Minibinder replacements against a Sphingomonadaceae HTH protein

A tryptophan, set among other aromatic residues in an N-terminal loop, marks one end of the site on the target, an HTH cro/C1-type domain-containing protein from Sphingomonadaceae. All structures and binding outcomes here are computed rather than measured.

Target sequence: MTAPFHDWYLKEWLATLRKKQADIARDLDWNKARVSLMLRGEQQYTRDSINELAAYLNIRPHELLMHPDDAMALRRLREDAIKIASEAPRDDATEVSSGQRKRAG

Starting binder, 80 residues: DEELEAALEQLEVQIETLRQAVEQAQQWRREVEEIPRRAPGRREAVRGIARRLDRILARWGRRLRRLIRRYREAAEELAQ

Co-folded model of the target and the binder:
Amino acid sequence: MTAPFHDWYLKEWLATLRKKQADIARDLDWNKARVSLMLRGEQQYTRDSINELAAYLNIRPHELLMHPDDAMALRRLREDAIKIASEAPRDDATEVSSGQRKRAG
Amino acid sequence: DEELEAALEQLEVQIETLRQAVEQAQQWRREVEEIPRRAPGRREAVRGIARRLDRILARWGRRLRRLIRRYREAAEELAQ
């Protein structure tokens, strides 16, 4: 209705990454009005725009469509799943308890 | 007209981008489901992971369906 293109989280990502809209205008050479409208979801964006912003923010393009909390939760869930899956691989990895042997507090 | 065509282009970007995210999350959900089968003692540890993935997938699924509906509606309007 008021923001037909608001299905993204560019504003939230800038806050999370401690960047300002002025940084986008400067670093991507976009005019300030365009950046402001895109932050509000009031400017139509293209595949090039979303890819350019994602590359600038060092995130995946699809992460712009999710809240940073969800994106970071997904990354953490992946790390946790990998960690759990690797602790007892069923083969003969008896020479390694790397986490236990170097926990060295 | 030009406004409708631009809207369709943006919806295509959103749909393709979100579909990719959904496919990735679905792959992780399947991998998480396999962990208890190999390591039954870790069932509770992965249960929380699976629940959060299911919530994300449900949320993204609803958004994806909404985007596809908007795309179809705009495409029909343009064809008129």

The binder lays two helices across the site. On the first, Gln10 and Gln14 hydrogen-bond to target Tyr45. On the second, Val46 and Ile49 rest against target Ile84 and Leu77, and Arg59 pairs with target Asp70. Each candidate makes replacements in the parent sequence, the best binder so far, and is compared with it.

1. Flagging leucine in place of Val13: probably tighter than the parent sequence, by prediction. On the first helix, valine touches target Thr46 and Arg47. Leucine keeps both and adds Tyr45 and Ile50, suggesting that valine leaves available interactions unused. Leu13 is carried forward.

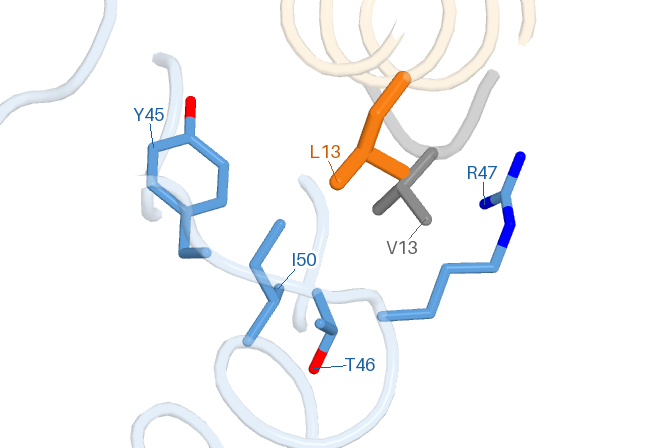
Leucine (orange) in place of Val13 (gray), with target Tyr45, Thr46, Arg47 and Ile50 (blue). Throughout, dashed lines are the polar contacts of just the one model drawn; the description keeps to bonds found in a majority of the models.

2. Carrying glutamate in place of Gln14 and tyrosine in place of Arg42, the modelled complex appears less stable. Glu14 still hydrogen-bonds to target Tyr45, and Tyr42, in the binder's loop, still meets target Ile84. Binder Leu53 loses target Leu77, while binder Arg63 gains a salt bridge to target Asp7. No clear cause emerges, and the parent stays.

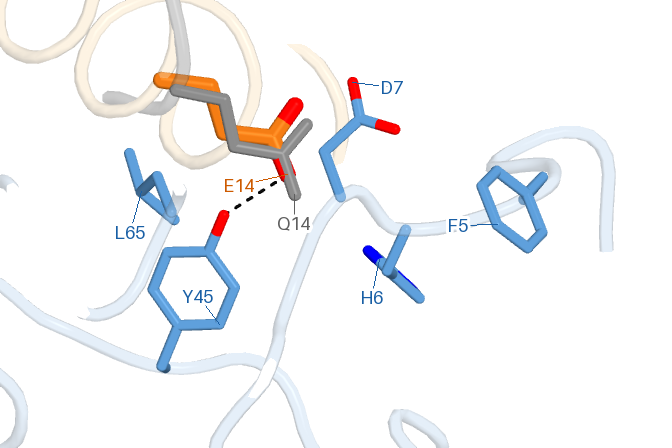
Glutamate in place of Gln14, with target Phe5, Tyr45 and Leu65.

3. Asparagine in place of Thr17, histidine in place of Ala45 and valine in place of Arg52 make predicted binding weaker. Asn17 keeps target His62 but loses Leu65, perhaps for lack of threonine's methyl group. His45 remains peripheral and Val52 retains target Leu77. All three are dropped.

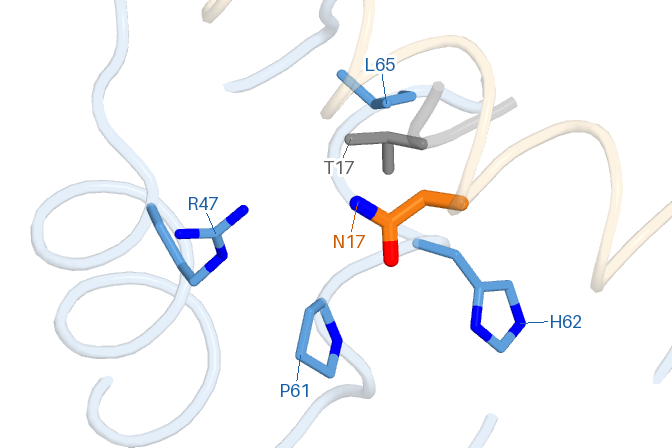
Asparagine in place of Thr17, with target His62 and Leu65.

4. Flagging serine in place of Glu9, leucine in place of Ala21 and threonine in place of Arg70: probably looser in the model. Position 9 only grazes target Gln44 either way, and Leu21 adds target Met66 to His62. Thr70 loses target Phe5 and binder Leu53 loses target Leu77, which may outweigh that gain. The parent stays.

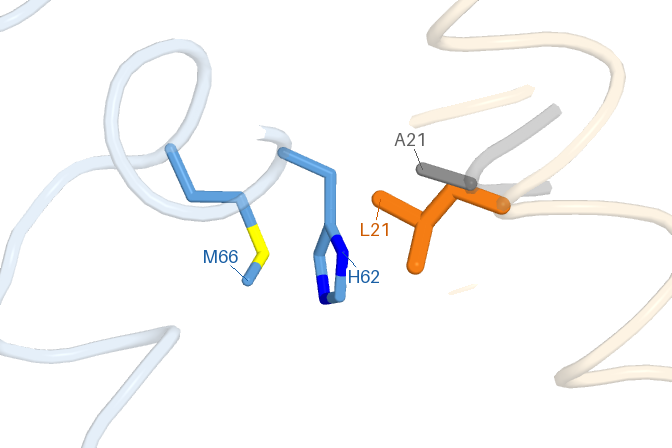
Leucine in place of Ala21, with target His62 and Met66.

5. With tyrosine in place of both Ile49 and Arg63, the computed complex appears less stable and is set aside. In the parent's second helix, Ile49 lies against target Leu77 and Asp80, and Arg63 hydrogen-bonds to the target backbone at Asp7 and Leu65. The candidate cannot be placed reliably, so its contacts are unknown.

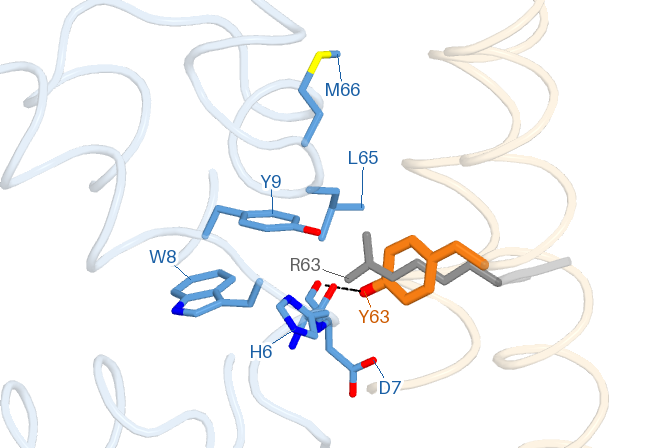
Tyrosine in place of Arg63, with target Asp7, Tyr9 and Leu65.

6. Tryptophan in place of Leu13 leaves predicted binding about the same. The ring keeps target Tyr45, Arg47 and Ile50 and trades Thr46 for Leu65. Extra bulk seems tolerated without benefit, and leucine stays.

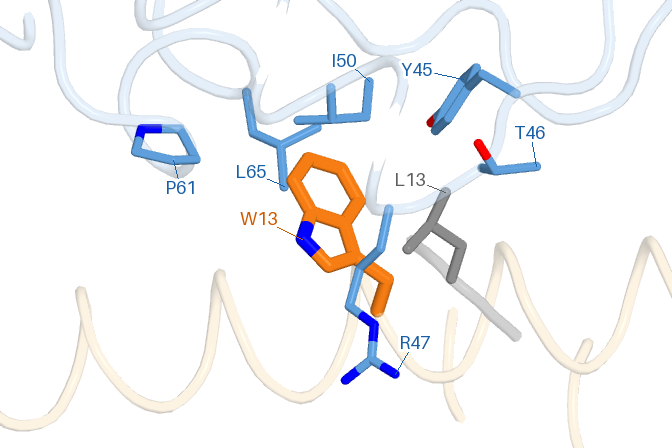
Tryptophan in place of Leu13, with target Tyr45, Arg47, Ile50 and Leu65.

7. Flagging phenylalanine in place of Leu11, lysine in place of Arg42 and valine in place of Arg70: probably indistinguishable from the parent sequence in predicted binding. Lys42 preserves the contact with target Ile84. Val70 gives up target Phe5, which Phe11 now brushes. None is retained.

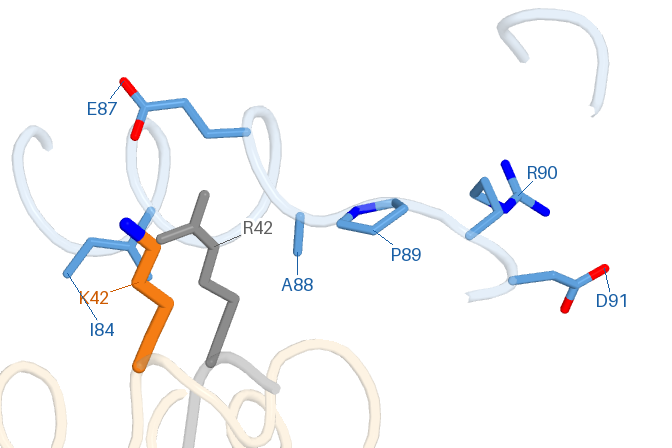
Lysine in place of Arg42, with target Ile84 and Glu87.

8. Carrying aspartate in place of Trp28 and tyrosine in place of Arg59, the modelled complex appears less stable. Position 28 leaves target Arg78 and Ile82 for a salt bridge with Arg60, a hydrogen bond to His62 and contact with Leu74. Tyr59 loses the salt bridge to target Asp70 and meets Asp7. The binder shifts, taking its Leu13 off target Arg47 and Ile50. The new polar contacts apparently fail to compensate, and the parent stays.

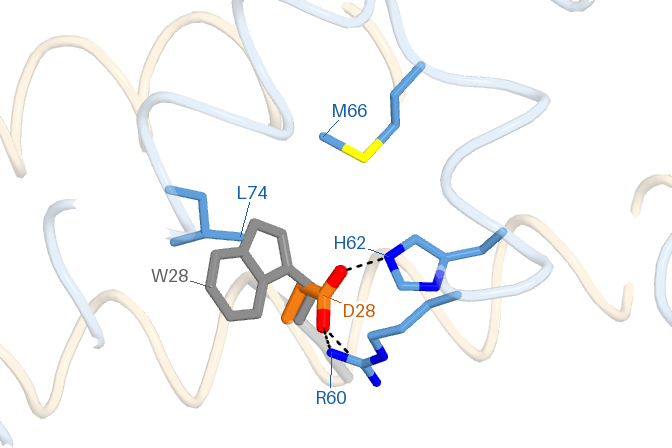
Aspartate in place of Trp28, with the old binder overlaid on the new pose beside target Arg60, His62 and Leu74.

9. Valine in place of Ala39 makes predicted binding stronger. Alanine at this loop position has no lasting target contact, whereas valine reaches target Ile84, Glu87 and Ala88. Its branched side chain plausibly buries more surface at the end of the target helix. Val39 joins the parent sequence.

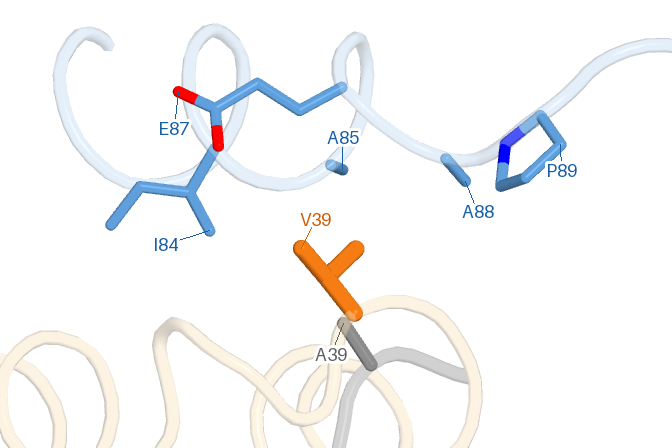
Valine in place of Ala39, with target Ile84, Glu87 and Ala88.

10. Flagging tyrosine in place of Leu13 and glutamine in place of Glu16: probably no different in the model. Tyr13 keeps target Arg47 and Ile50 but loses Tyr45 and Thr46, and Gln16 forfeits a salt bridge to target Arg47. New contacts, binder Ile56 with target Asp70 and binder Arg66 with target Asp7, may compensate. Neither replacement is kept.

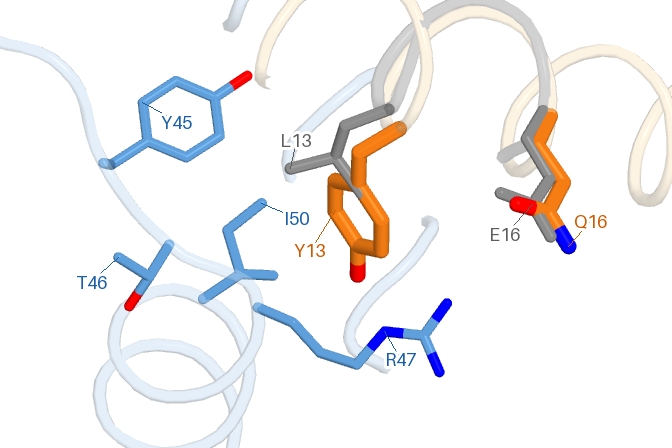
Tyrosine in place of Leu13 and glutamine in place of Glu16, with target Arg47 and Ile50.

11. With leucine in place of Thr17, the computed complex appears as stable as the parent's. Leucine adds target Ile50 to His62 and Leu65, but the wider contact brings no evident advantage. Threonine stays.

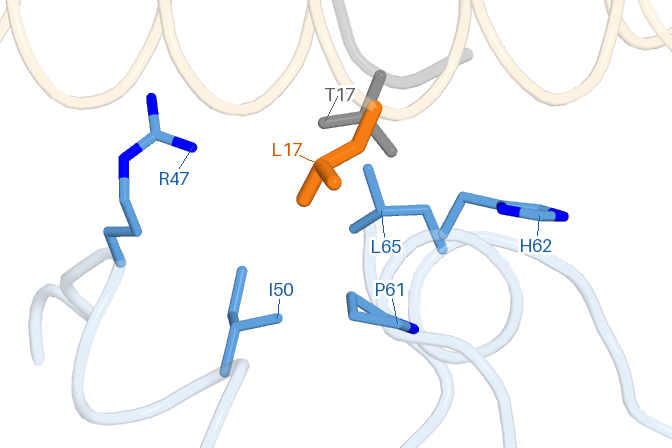
Leucine in place of Thr17, with target Ile50, His62 and Leu65.

12. Aspartate in place of Leu13 makes essentially no difference to predicted binding. Leucine's packing gives way to a salt bridge with target Arg47, and binder Ile56 gains target Asp70. Charge pairing may substitute for nonpolar contact here. Leucine stays.

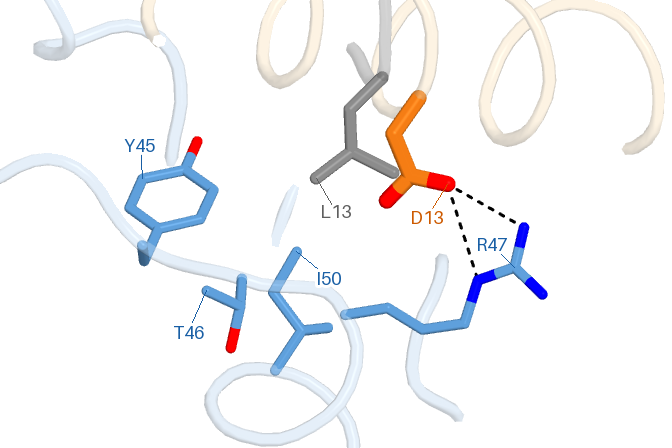
Aspartate in place of Leu13, with target Tyr45, Thr46, Arg47 and Ile50.

13. Flagging glutamate in place of Gln10, methionine in place of Gln14 and tryptophan in place of Arg38: probably looser, by prediction. Glu10 gains a hydrogen bond to target Trp8. Met14 trades the hydrogen bond to target Tyr45 for contact with Trp8 and Leu65. Trp38 leans on target Pro89, which arginine only skims, while binder Val39 loses target Ala88. No single replacement can be blamed, and the set is dropped.

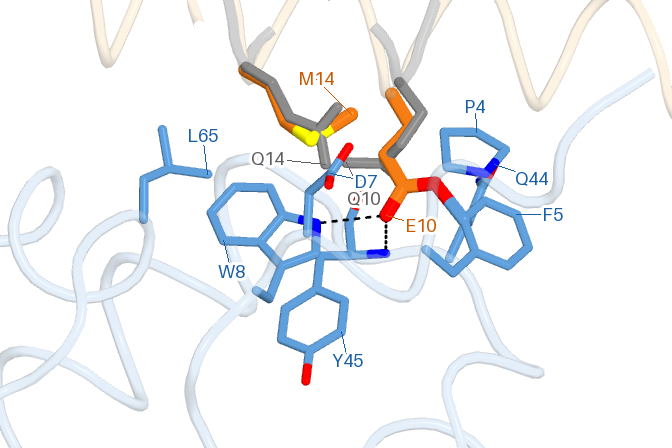
Glutamate in place of Gln10 and methionine in place of Gln14, with target Trp8, Tyr45 and Leu65.

14. Carrying serine in place of Gln10, the modelled complex appears as stable as before. The shorter side chain keeps target Phe5 but loses Tyr45, including the backbone hydrogen bond, which therefore seems dispensable. The parent stays.

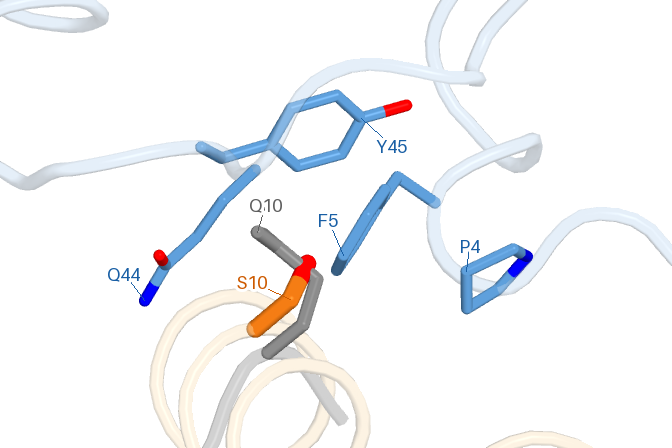
Serine in place of Gln10, with target Phe5 and Tyr45.

15. Phenylalanine in place of Leu18 leaves predicted binding much the same. The ring turns a glancing first-helix contact with target Leu65 into a fuller one, without apparent benefit. Leucine stays.

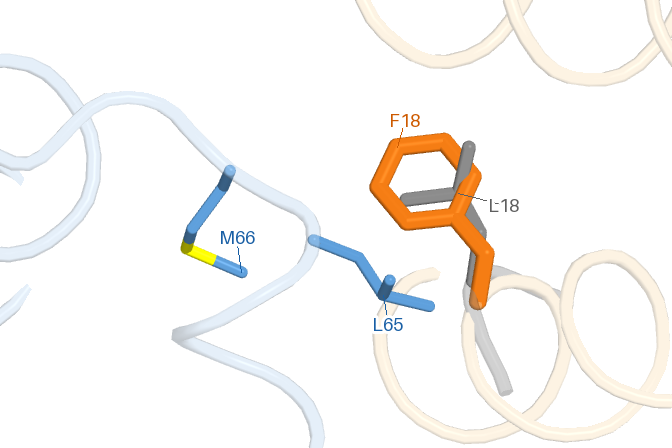
Phenylalanine in place of Leu18, with target Leu65 and Met66.

16. Flagging histidine in place of Arg70: probably indistinguishable from the parent sequence in the model. Arginine's salt bridge with target Asp7 disappears, and binder Ile56 gains target Asp70. That bridge, late in the second helix, may contribute little. Arginine stays.

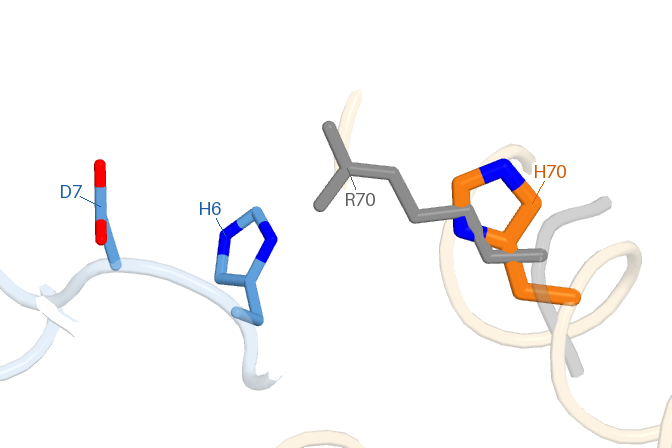
Histidine in place of Arg70, with target His6 and Asp7.

17. With isoleucine in place of Arg42, serine in place of Ala45 and tyrosine in place of Arg59, the computed complex appears far less stable. In the parent, Ala45 hardly reaches target Ile84, while the arginines pair with target Glu87 and Asp70. Removing both charges could explain the drop, but there is no dependable pose to check. The parent stays.

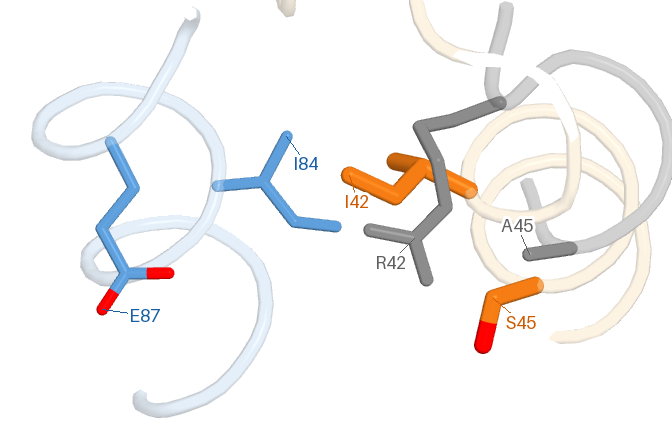
Isoleucine in place of Arg42 and serine in place of Ala45, with target Ile84 and Glu87.

18. Phenylalanine in place of Trp28, alanine in place of Arg38 and phenylalanine in place of Leu67 make predicted binding stronger. Phe28 keeps target Leu74 and Arg78 and adds Leu77 and Ala81, so the smaller ring may suit this largely nonpolar helix face. Ala38 remains marginal, and Phe67 keeps target Asp7. Their contributions are not isolated, and all three are carried forward.

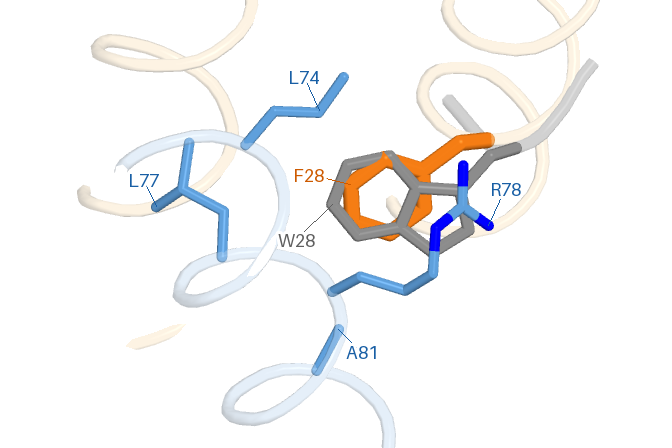
Phenylalanine in place of Trp28, with target Leu74, Leu77, Arg78 and Ala81.

19. Flagging glutamate in place of both Gln10 and Gln26: probably tighter, by prediction. Glu10 leaves target Phe5, keeps its bond to the Tyr45 backbone and adds hydrogen bonds to His6 and Trp8, whose ring NH groups suit a carboxylate. Binder Leu13 and Gln14 trade target Tyr45 for Trp8. Position 26 has no persistent contact, though its new charge could matter. Both are kept.

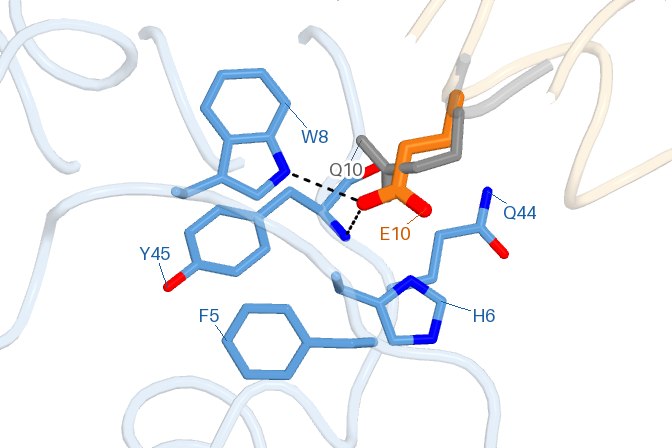
Glutamate in place of Gln10, with target His6, Trp8 and Tyr45.

Candidate 19 is the best overall, with predicted binding far better than the start. It carries Glu10, Leu13, Glu26, Phe28, Ala38, Val39 and Phe67.

Final binder: DEELEAALEELELQIETLRQAVEQAEQFRREVEEIPRAVPGRREAVRGIARRLDRILARWGRRLRRFIRRYREAAEELAQ

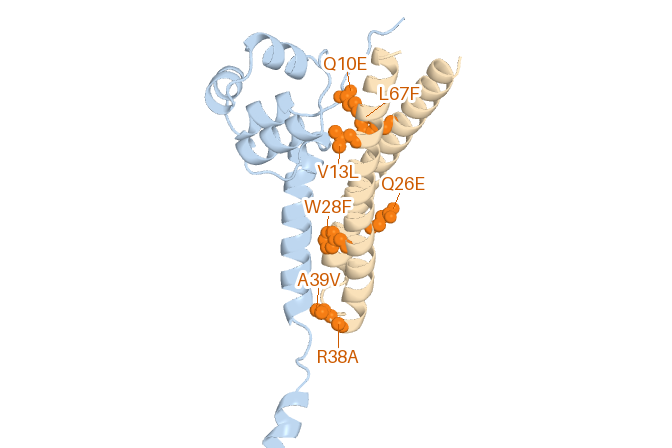
The final complex, with the target pale blue, the binder pale orange and side chains that differ from the start as orange spheres.

The predictions favor nonpolar cover of the target from Leu74 to Ala88, supplied by binder Phe28, Ile35, Val39, Val46 and Ile49. Near target Arg47, binder position 13 prefers leucine to valine, although tryptophan, tyrosine and aspartate fare about as well as leucine. Only Leu13 and Val39 are shown to improve the prediction on their own.

At the target's His6 and Trp8, the favored design offers a carboxylate from binder position 10, though Glu10 appears in both a winning and a losing combination. It also keeps binder Arg42 and Arg59 opposite target Glu87 and Asp70, and binder Arg63 beside target Asp7. Lysine seems acceptable at 42.

On evidence from combined replacements only, the predictions argue against aspartate at binder position 28, asparagine at 17, glutamate or methionine at 14, and tyrosine at 49, 59 or 63. Simply enlarging binder Leu13, Thr17 or Leu18 brings no predicted gain.